# Reading a nanobody interface against a DUF6883 protein

The target is a DUF6883 domain-containing protein from Entotheonella.

Target sequence: MKLPEGEKAMIPEGKLRNYCLNESHPRGRNKARVFRRALGVTADNPQLLERLIRQSAVEGDAVVLRQDAYGIYYRVELEVEGLHQRERLRTLWIIRHDEEVPRLISAFIV

Starting nanobody, numbered sequentially along the chain: DVQLQASGGGSVQAGGSLRLSCVASQNILDFLFMGWYRQVPGSQRERVALISSVKTSYAGSVEGRFTISRDNAKNSIYLQMNNLKPEDSAVYYCRAQLVRSYWGQGTQVTVSS

Predicted starting complex, target first:
């Protein structure tokens, strides 16, 4: 299925530069390094990852992971050709119960 | 949609040089990578060179002879081809990659012995 309202997806301020692409982040640095090696994407060109994430939100294959007091959680996957091979971009989203648009939780190459 | 216009092909004697150009209809910084590919009739298209924000790379058969570059202000990439050999004769295509691939129409390179 497709992510509900994916064309209106929201990426929280700082999510890409300070987390997804932060090669010094305590929990995310290895995933950020994979973005650089696989796609050539770093904190210096975060707009490239934003374009991939927004395309994932519209075209990617979405599945519901769970629902809790905060909202409904989705996993979305999109195939992307990288510098050396095809890669799989996974994005995780929440649609909060009192909202209609998905908010990005995380993104990484699987 | 993205359009790529390749040019600069032609005929040259072995040992000569050519420079290919590819102009994109949008900002080339909006692609993960761009590259040059070549094809002879009856064969698959092969990658010749790739350029991204973090690296360049080349097919082994052209390394040391060919140089890929880009000019962000002109939305263009180039392929400088030096010391050309008859086996370099092919149609050369430029490619831009983001979610999907975009291809130019190609430009013919013919190298005579």
């Amino acid at each position: 299925m497709k992510l509900p309202e994916g064309e209106k997806a929201m990426i929280p301020e700082g999510k890409l530069r300070n987390y997804c692409l932060n090669e010094s982040h305590p929990r995310g640095r290895n995933k950020a390094r994979v973005f650089r090696r696989a796609l050539g994407v770093t904190a210096d060109n975060p707009q490239l990852l934003e374009r991939l994430i927004r395309q994932s939100a519209v075209e990617g294959d979405a599945v519901v992971l769970r629902q809790d007091a905060y909202g409904i959680y989705y996993r979305v996957e999109l195939e992307v050709e990288g510098l050396h091979q095809r890669e799989r971009l996974r994005t995780l989203w929440i649609i909060r119960h009192d909202e209609e648009v998905p908010r990005l939780i995380s993104a990484f190459i699987v | 949609d993205v359009q790529l216009q390749a040019s600069g092909g032609g005929s040259v004697q072995a040992g000569g040089s050519l420079r290919l150009s590819c102009v994109a209809s949008q900002n080339i910084l909006d692609f993960l990578f761009m590259g040059w590919y070549r094809q002879v009739p009856g064969s698959q298209r092969e990658r010749v060179a790739l350029i991204s924000s973090v690296k360049t790379s080349y097919a082994g058969s052209v390394e040391g002879r060919f140089t890929i570059s880009r000019d962000n202000a002109k939305n263009s990439i180039y392929l400088q081809m030096n010391n050309l050999k008859p086996e370099d004769s092919a149609v050369y295509y430029c490619r831009a990659q983001l979610v999907r691939s975009y291809w130019g129409q190609g430009t013919q390179v013919t190298v005579s012995s």

All structures and binding outcomes here are computational predictions, and none has been measured.

## Design 1: F31Y, L32P, Q97F

The starting nanobody is the first parent sequence. Its CDR1 residue F31 grazes target L48, L32 nestles against target L39, L48 and L52, and Q97 in CDR3 rests on target E81. What happens with tyrosine, proline and phenylalanine in their places?

Result: The design scores far below the parent sequence and is set aside. No reliable pose emerges, though proline could plausibly distort CDR1 and weaken its hydrophobic contact.

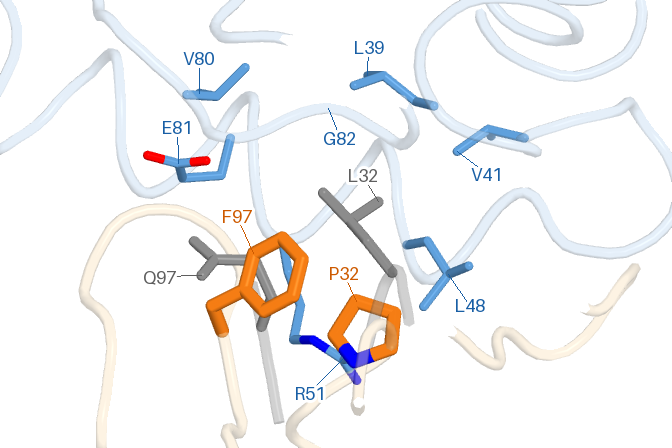
L32P and Q97F near target L39, L48 and E81, with old side chains gray, new ones orange and target residues blue. Here and below, any dashes link polar atoms that lie close in one sampled model; the text counts only contacts that most of the models share.

## Design 2: L29T, F31I, K55Y

Binder L29 and F31 only skim target L48, while K55 in CDR2 lies against target L83. Does branching the first two near the backbone and making the third aromatic help?

Result: Predicted affinity is much lower, so the parent sequence stays. The binding geometry is uncertain, leaving no contacts to explain why.

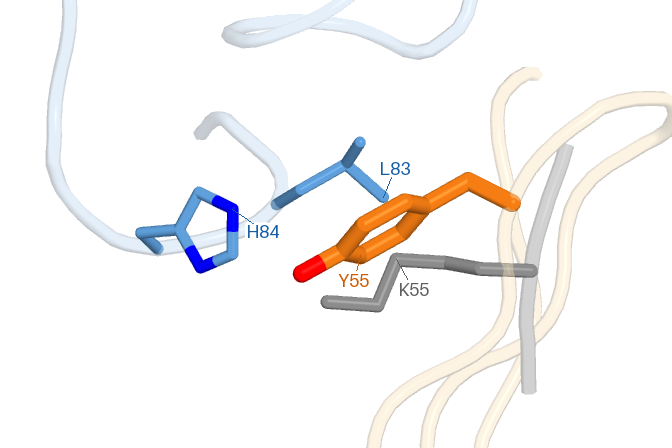
K55Y beside target L83 and H84.

## Design 3: L29G, L50Y

Binder L29 brushes target Q47 and L48, and L50 in CDR2 just reaches target L83. How does trimming one and enlarging the other fare?

Result: It ranks worse and is dropped. Y50 now presses on target L83, and G29 remains marginal. The contacts do not explain the decline, although glycine may loosen CDR1.

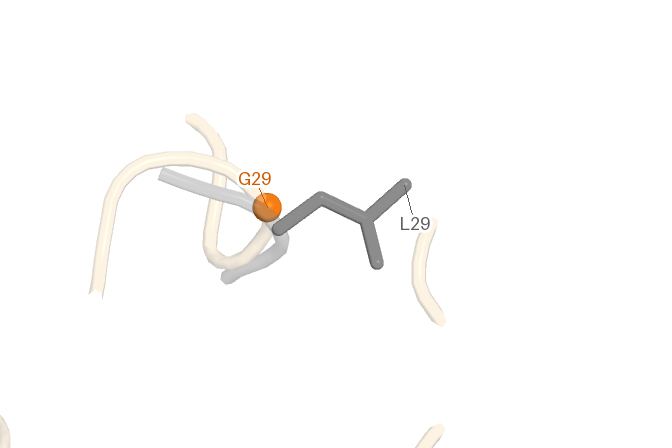
L29G, with no target residue close enough to be drawn.

## Design 4: F31L, L50I, S52Y

Binder F31 has slight contact with target L48, as L50 and S52 do with target L83. Can these fringes use different shapes, including a ring at 52?

Result: The changes are predicted to impair binding severely and are discarded. Tyrosine might crowd the target's L83 loop, but there is no trustworthy pose to check.

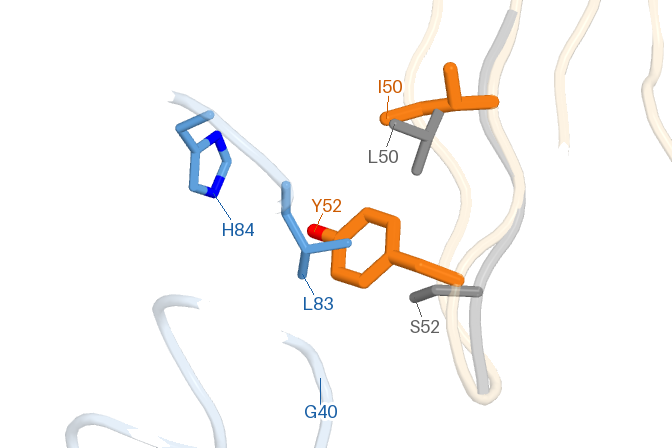
S52Y and L50I laid onto the earlier design's pose, near target G40, L83 and H84.

## Design 5: F33R, L50I, L98V

Binder F33 covers target E81 and L83, L50 grazes L83, and L98 in CDR3 leans on target R51 and L52. What follows from a positive charge near that glutamate, plus two reshaped leucines?

Result: The design ranks far worse, and the parent sequence stands. The complex cannot be modelled with confidence; losing hydrophobic coverage at 33 and 98 is one possible cause.

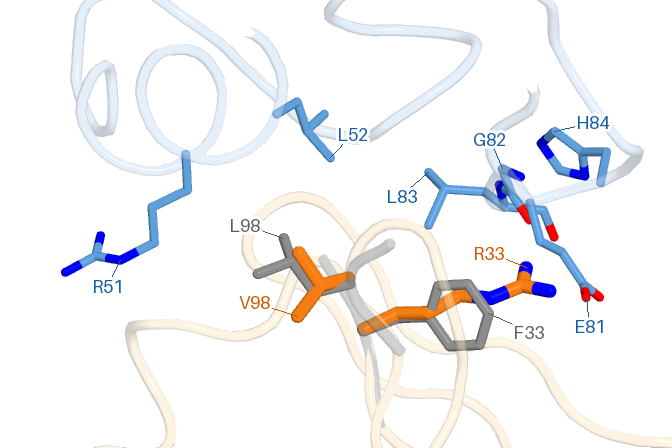
F33R and L98V laid onto the earlier design's pose, near target R51, L52, E81 and L83.

## Design 6: L50M, L98F, S101A

Binder L50 hardly reaches target L83, L98 meets target R51 and L52, and S101 has no lasting partner. How do a flexible methionine, an aromatic ring and an alanine compare?

Result: This design scores above the parent sequence and replaces it. M50 settles against target L83, F98 keeps both partners, and A101 stays unengaged. The backbone of binder D30 gains a hydrogen bond to target R51. Fuller hydrophobic packing may explain the gain, though no change is isolated.

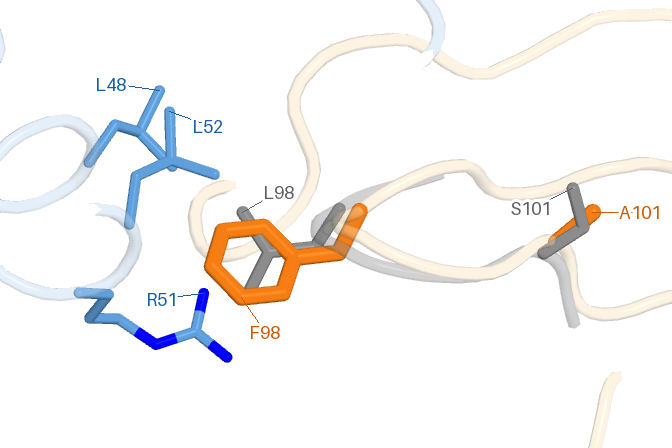
L98F and S101A, with target L48, R51 and L52.

## Design 7: K55E, R95K

In the new parent sequence, K55 touches target L83 and hydrogen-bonds to target H84, while R95 in CDR3 only grazes target E81. What if one charge is reversed and the other is carried by lysine?

Result: Predicted affinity is higher, and both changes are carried forward. E55 keeps the same contacts, and K95 has no steady partner. The contacts offer little explanation, though glutamate may complement histidine better than lysine does.

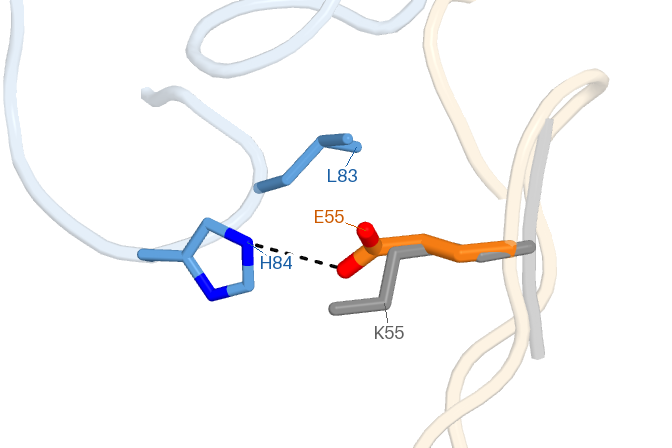
K55E beside target L83 and H84.

## Design 8: S53A, F98L

Binder S53 in CDR2 hydrogen-bonds to target N45, and F98 spans target R51 and L52. Do the hydroxyl and the ring matter?

Result: The ranking is about the same, so the parent sequence is retained. A53 loses the hydrogen bond and L98 holds only target R51. Binder L32 shifts from target L39 to L48, and V54 picks up target T42, so new packing may offset the losses.

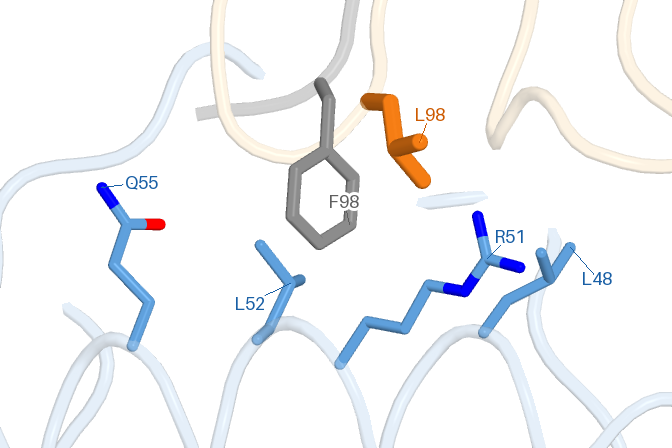
F98L with target L48, R51, L52 and Q55.

## Design 9: D30E, F33T, V99L

Binder D30 lies against target R51, F33 covers target E81, G82 and L83, and V99 in CDR3 meets target Q55 and L78. What comes of lengthening two side chains and shrinking the ring?

Result: The design scores below the parent sequence and is not kept. L99 adds target L52 and V80, but E30 retains only its backbone bond and T33 scarcely reaches target L83. Binder R47 and M50 also lose their hold on L83, so losses around that loop may outweigh the added packing.

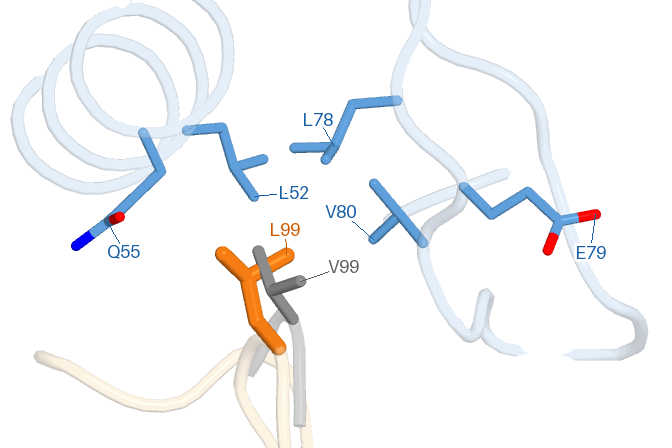
V99L among target L52, Q55, L78 and V80.

## Design 10: M50L, E55I, F98L

Binder M50 and E55 both touch target L83, E55 also bonds to target H84, and F98 covers target R51 and L52. Can branched hydrocarbon side chains do these jobs?

Result: They are predicted to impair binding and are rejected. Contact with target L83 survives, but I55's side chain cannot hydrogen-bond to H84, and L98 leaves target L52. Since F98L also appears in the neutral design 8, suspicion leans toward positions 50 and 55.

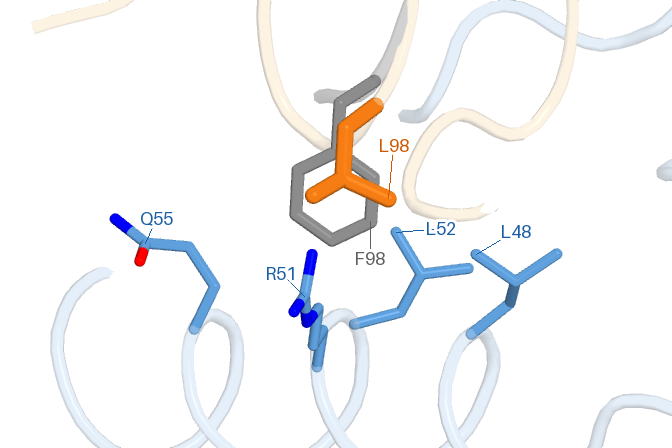
F98L facing target L48, R51, L52 and Q55.

## Design 11: D30K, F31W, S52L

Binder D30 contacts target R51, F31 skims target L48 and R51, and S52 now sits against target L83. How do a reversed charge and two bulkier residues fare?

Result: Predicted affinity is far lower, and the parent sequence remains. With no dependable pose, repulsion between binder K30 and target R51 is only a guess, as is crowding.

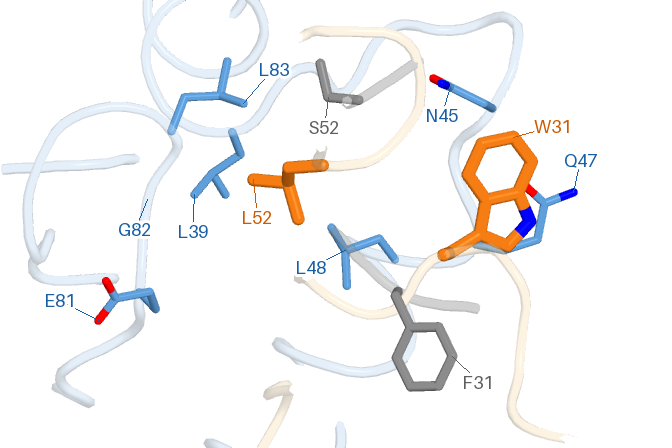
S52L and F31W near target L48, G82 and L83.

## Design 12: S53G, V54N, F98G

Binder S53 bonds to target N45, V54 rests on target G40, and F98 lies over target R51 and L52. What happens with two glycines and a polar asparagine?

Result: The design ranks far worse and is abandoned. Its placement is unresolved, but glycines probably sacrifice contact surface while making both loops floppier.

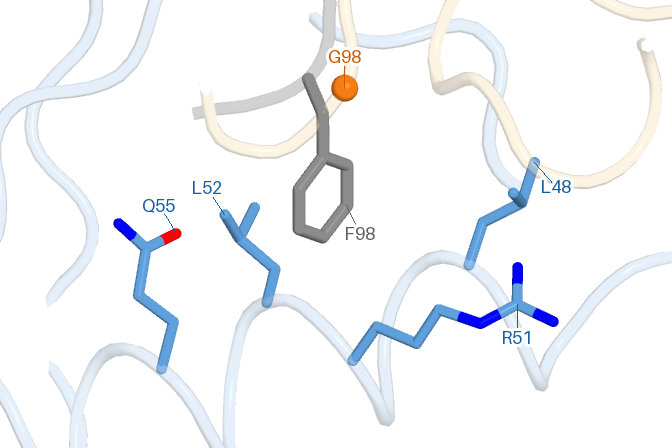
F98G near target L48, R51, L52 and Q55.

## Design 13: D30N, S52T, F98W

Binder D30 meets target R51, S52 meets target L83, and F98 meets target R51 and L52. Are close chemical relatives interchangeable here?

Result: The design scores well below the parent sequence, which stays. All three positions keep their contacts, and W98 adds a hydrogen bond to target Q55. However, binder F33 loses target E81, and E55 loses its bond to target H84. The larger ring may shift the binder, or the missing charge at 30 may matter.

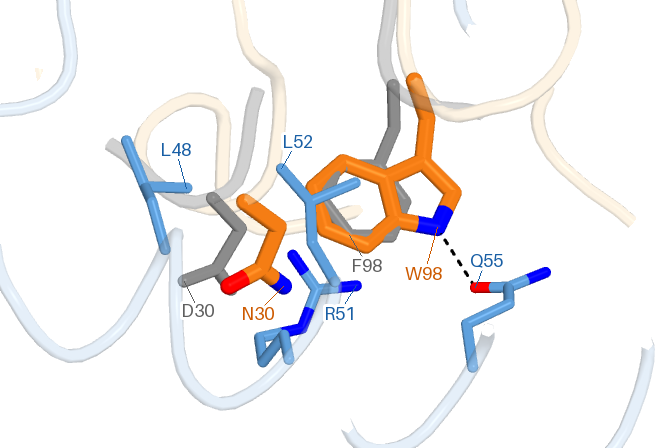
F98W and D30N with target L48, R51, L52 and Q55.

## Design 14: M50L, K95R, F98L

Binder M50 touches target L83, K95 has no steady contact, and F98 covers target R51 and L52. What does restoring the starting residues do?

Result: Predicted affinity is much lower, so the reversions are dropped. L50 pulls back from target L83, R95 grazes target E81, and L98 keeps both partners. Binder D30 loses its backbone bond to target R51 and F33 leaves E81, suggesting a less favorable seating.

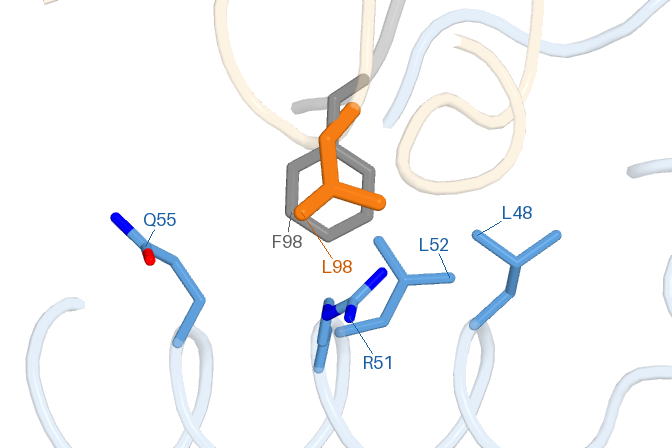
F98L against target L48, R51, L52 and Q55.

## Design 15: F33M, S53N, F98Y

Binder F33 spans target E81 to L83, S53 bonds to target N45, and F98 lies on target R51 and L52. How do a flexible chain, an amide and an added hydroxyl perform?

Result: They rank far worse and are not adopted. Y98 gains hydrogen bonds to the backbone of target L48 and L52, but M33 holds only target L83, and N53 loses the N45 bond. The new bonds apparently cannot make up for the losses.

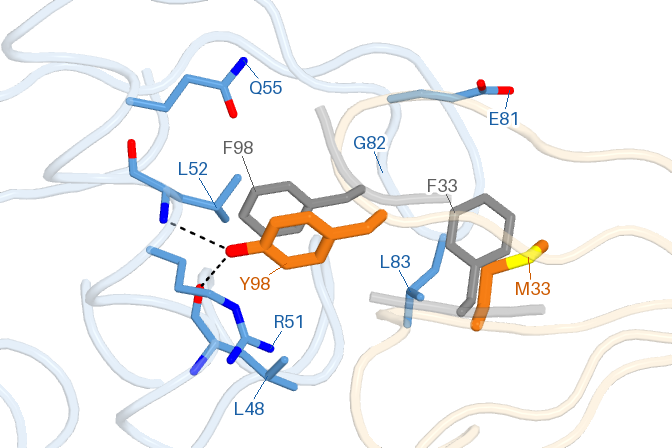
F98Y and F33M with target L48, L52, E81 and L83.

## Design 16: M50F, S52I, V54F

Binder M50 and S52 contact target L83, and V54 contacts target G40. Does CDR2 benefit from more hydrophobic bulk?

Result: Binding is predicted to be greatly impaired, leaving the parent sequence in place. No convincing pose is found. CDR2 may lack room, though every enlargement at 52 has come with other changes.

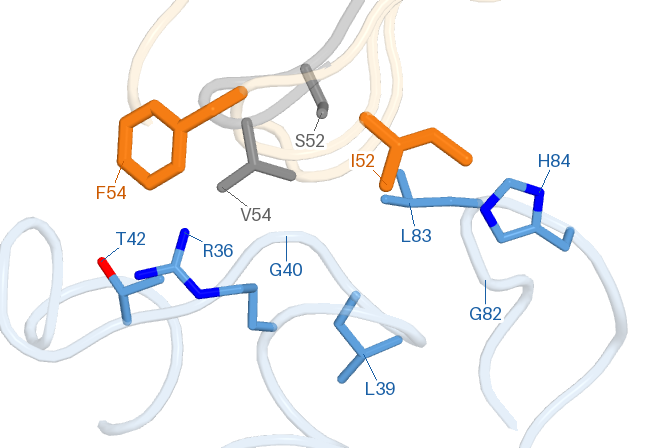
S52I and V54F laid onto the earlier design's pose, near target L39, G40 and L83.

## Design 17: M50L, K95R, A101S

Binder M50 rests on target L83, while K95 and A101 lack steady partners. Can they revert while F98 stays?

Result: The design scores far below the parent sequence and is discarded. L50 still touches target L83, S101 stays free, and R95 forms a salt bridge with target E81, so the contacts do not explain the fall. Design 14 shares M50L and K95R, which casts suspicion on that pair.

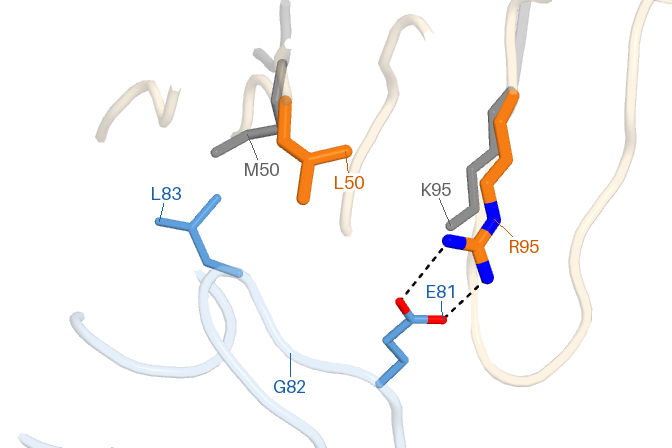
M50L and K95R near target E81, G82 and L83.

## Design 18: F33H, Q97G, R100E

Binder F33 covers target E81 to L83, Q97 rests on E81, and R100 in CDR3 has no lasting contact. What follows from a polar ring, a glycine and a charge reversal?

Result: The design ranks better and becomes the parent sequence. H33 hydrogen-bonds to the backbone of target E81 and G82 while still touching L83. G97 grazes target E81, and E100 brushes target E81 and R86. Binder K95 now reaches E81, and F98 pairs with its backbone, although M50 leaves target L83. Glycine may let CDR3 approach the target strand, but the three changes share the credit.

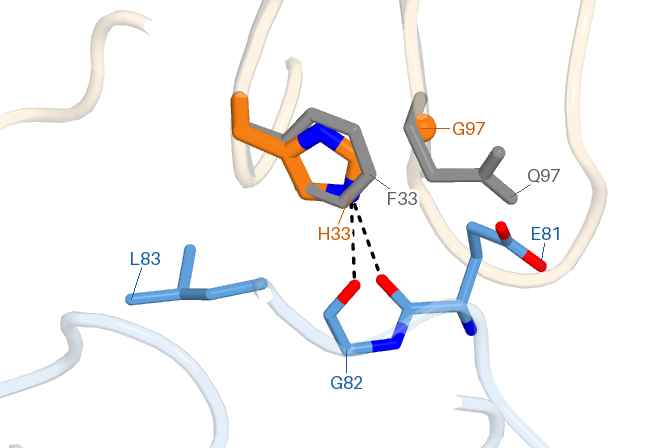
F33H and Q97G with target E81, G82 and L83.

## Design 19: G97R, V99H

Binder G97 lightly touches target E81. V99 packs against target Q55 and L78, and its backbone bonds to target E81 and R86. How do arginine and histidine compare?

Result: Predicted affinity is far lower, and neither change is kept. R97 makes a salt bridge with target E81 and H99 bonds to target Q55, but position 99 loses its backbone bonds and target L78. Binder K95 also stops packing on E81. The larger residues probably push CDR3 off the strand.

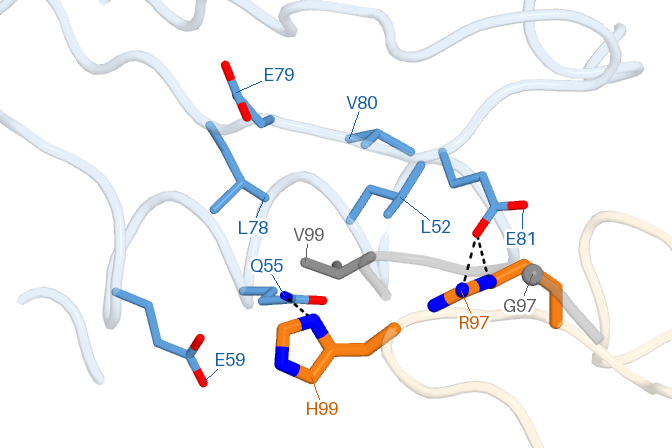
V99H and G97R near target Q55, L78 and E81.

## What the predictions favor

Design 18 is the best overall and ranks far better than the start, with a confidently modelled interface. It carries F33H, L50M, K55E, R95K, Q97G, L98F, R100E and S101A.

Final sequence: DVQLQASGGGSVQAGGSLRLSCVASQNILDFLHMGWYRQVPGSQRERVAMISSVETSYAGSVEGRFTISRDNAKNSIYLQMNNLKPEDSAVYYCKAGFVEAYWGQGTQVTVSS

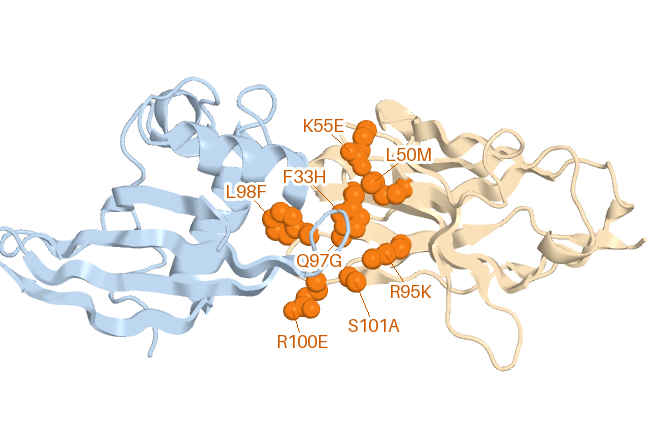
The final complex, with the target pale blue, the binder pale orange and side chains that differ from the start as orange spheres.

On the target's helical face, the predictions favor hydrophobic side chains: binder L32 against L39, L48 and L52, and F98 against R51 and L52, although leucine at 98 is tolerated in one design. Binder D30 adds packing and a backbone bond to target R51.

Along the target strand, they favor close backbone pairing. Binder F98 and V99 hydrogen-bond to target E81, the compact V99 packs against target Q55 and L78, and K95 supplies a salt bridge to E81. Glycine at 97 may make room for this, and A101 now touches E81 too.

At the target loops, they favor well-placed polar groups. Binder H33 bonds to the backbone of target E81 and G82, framework R47 to the backbone of target L83, and E55 to target H84. Small S53 and V54 meet target G40, with S53 also bonding to N45.

Because the changes come in groups, the cautions are tentative. The predictions disfavor designs with proline at binder position 32, extra bulk at 52, glycine, tyrosine or tryptophan at 98, or leucine at 50 with arginine at 95 alongside E55. Avoid pursuing a single new salt bridge or hydrogen bond at the cost of the surrounding packing and backbone pairing.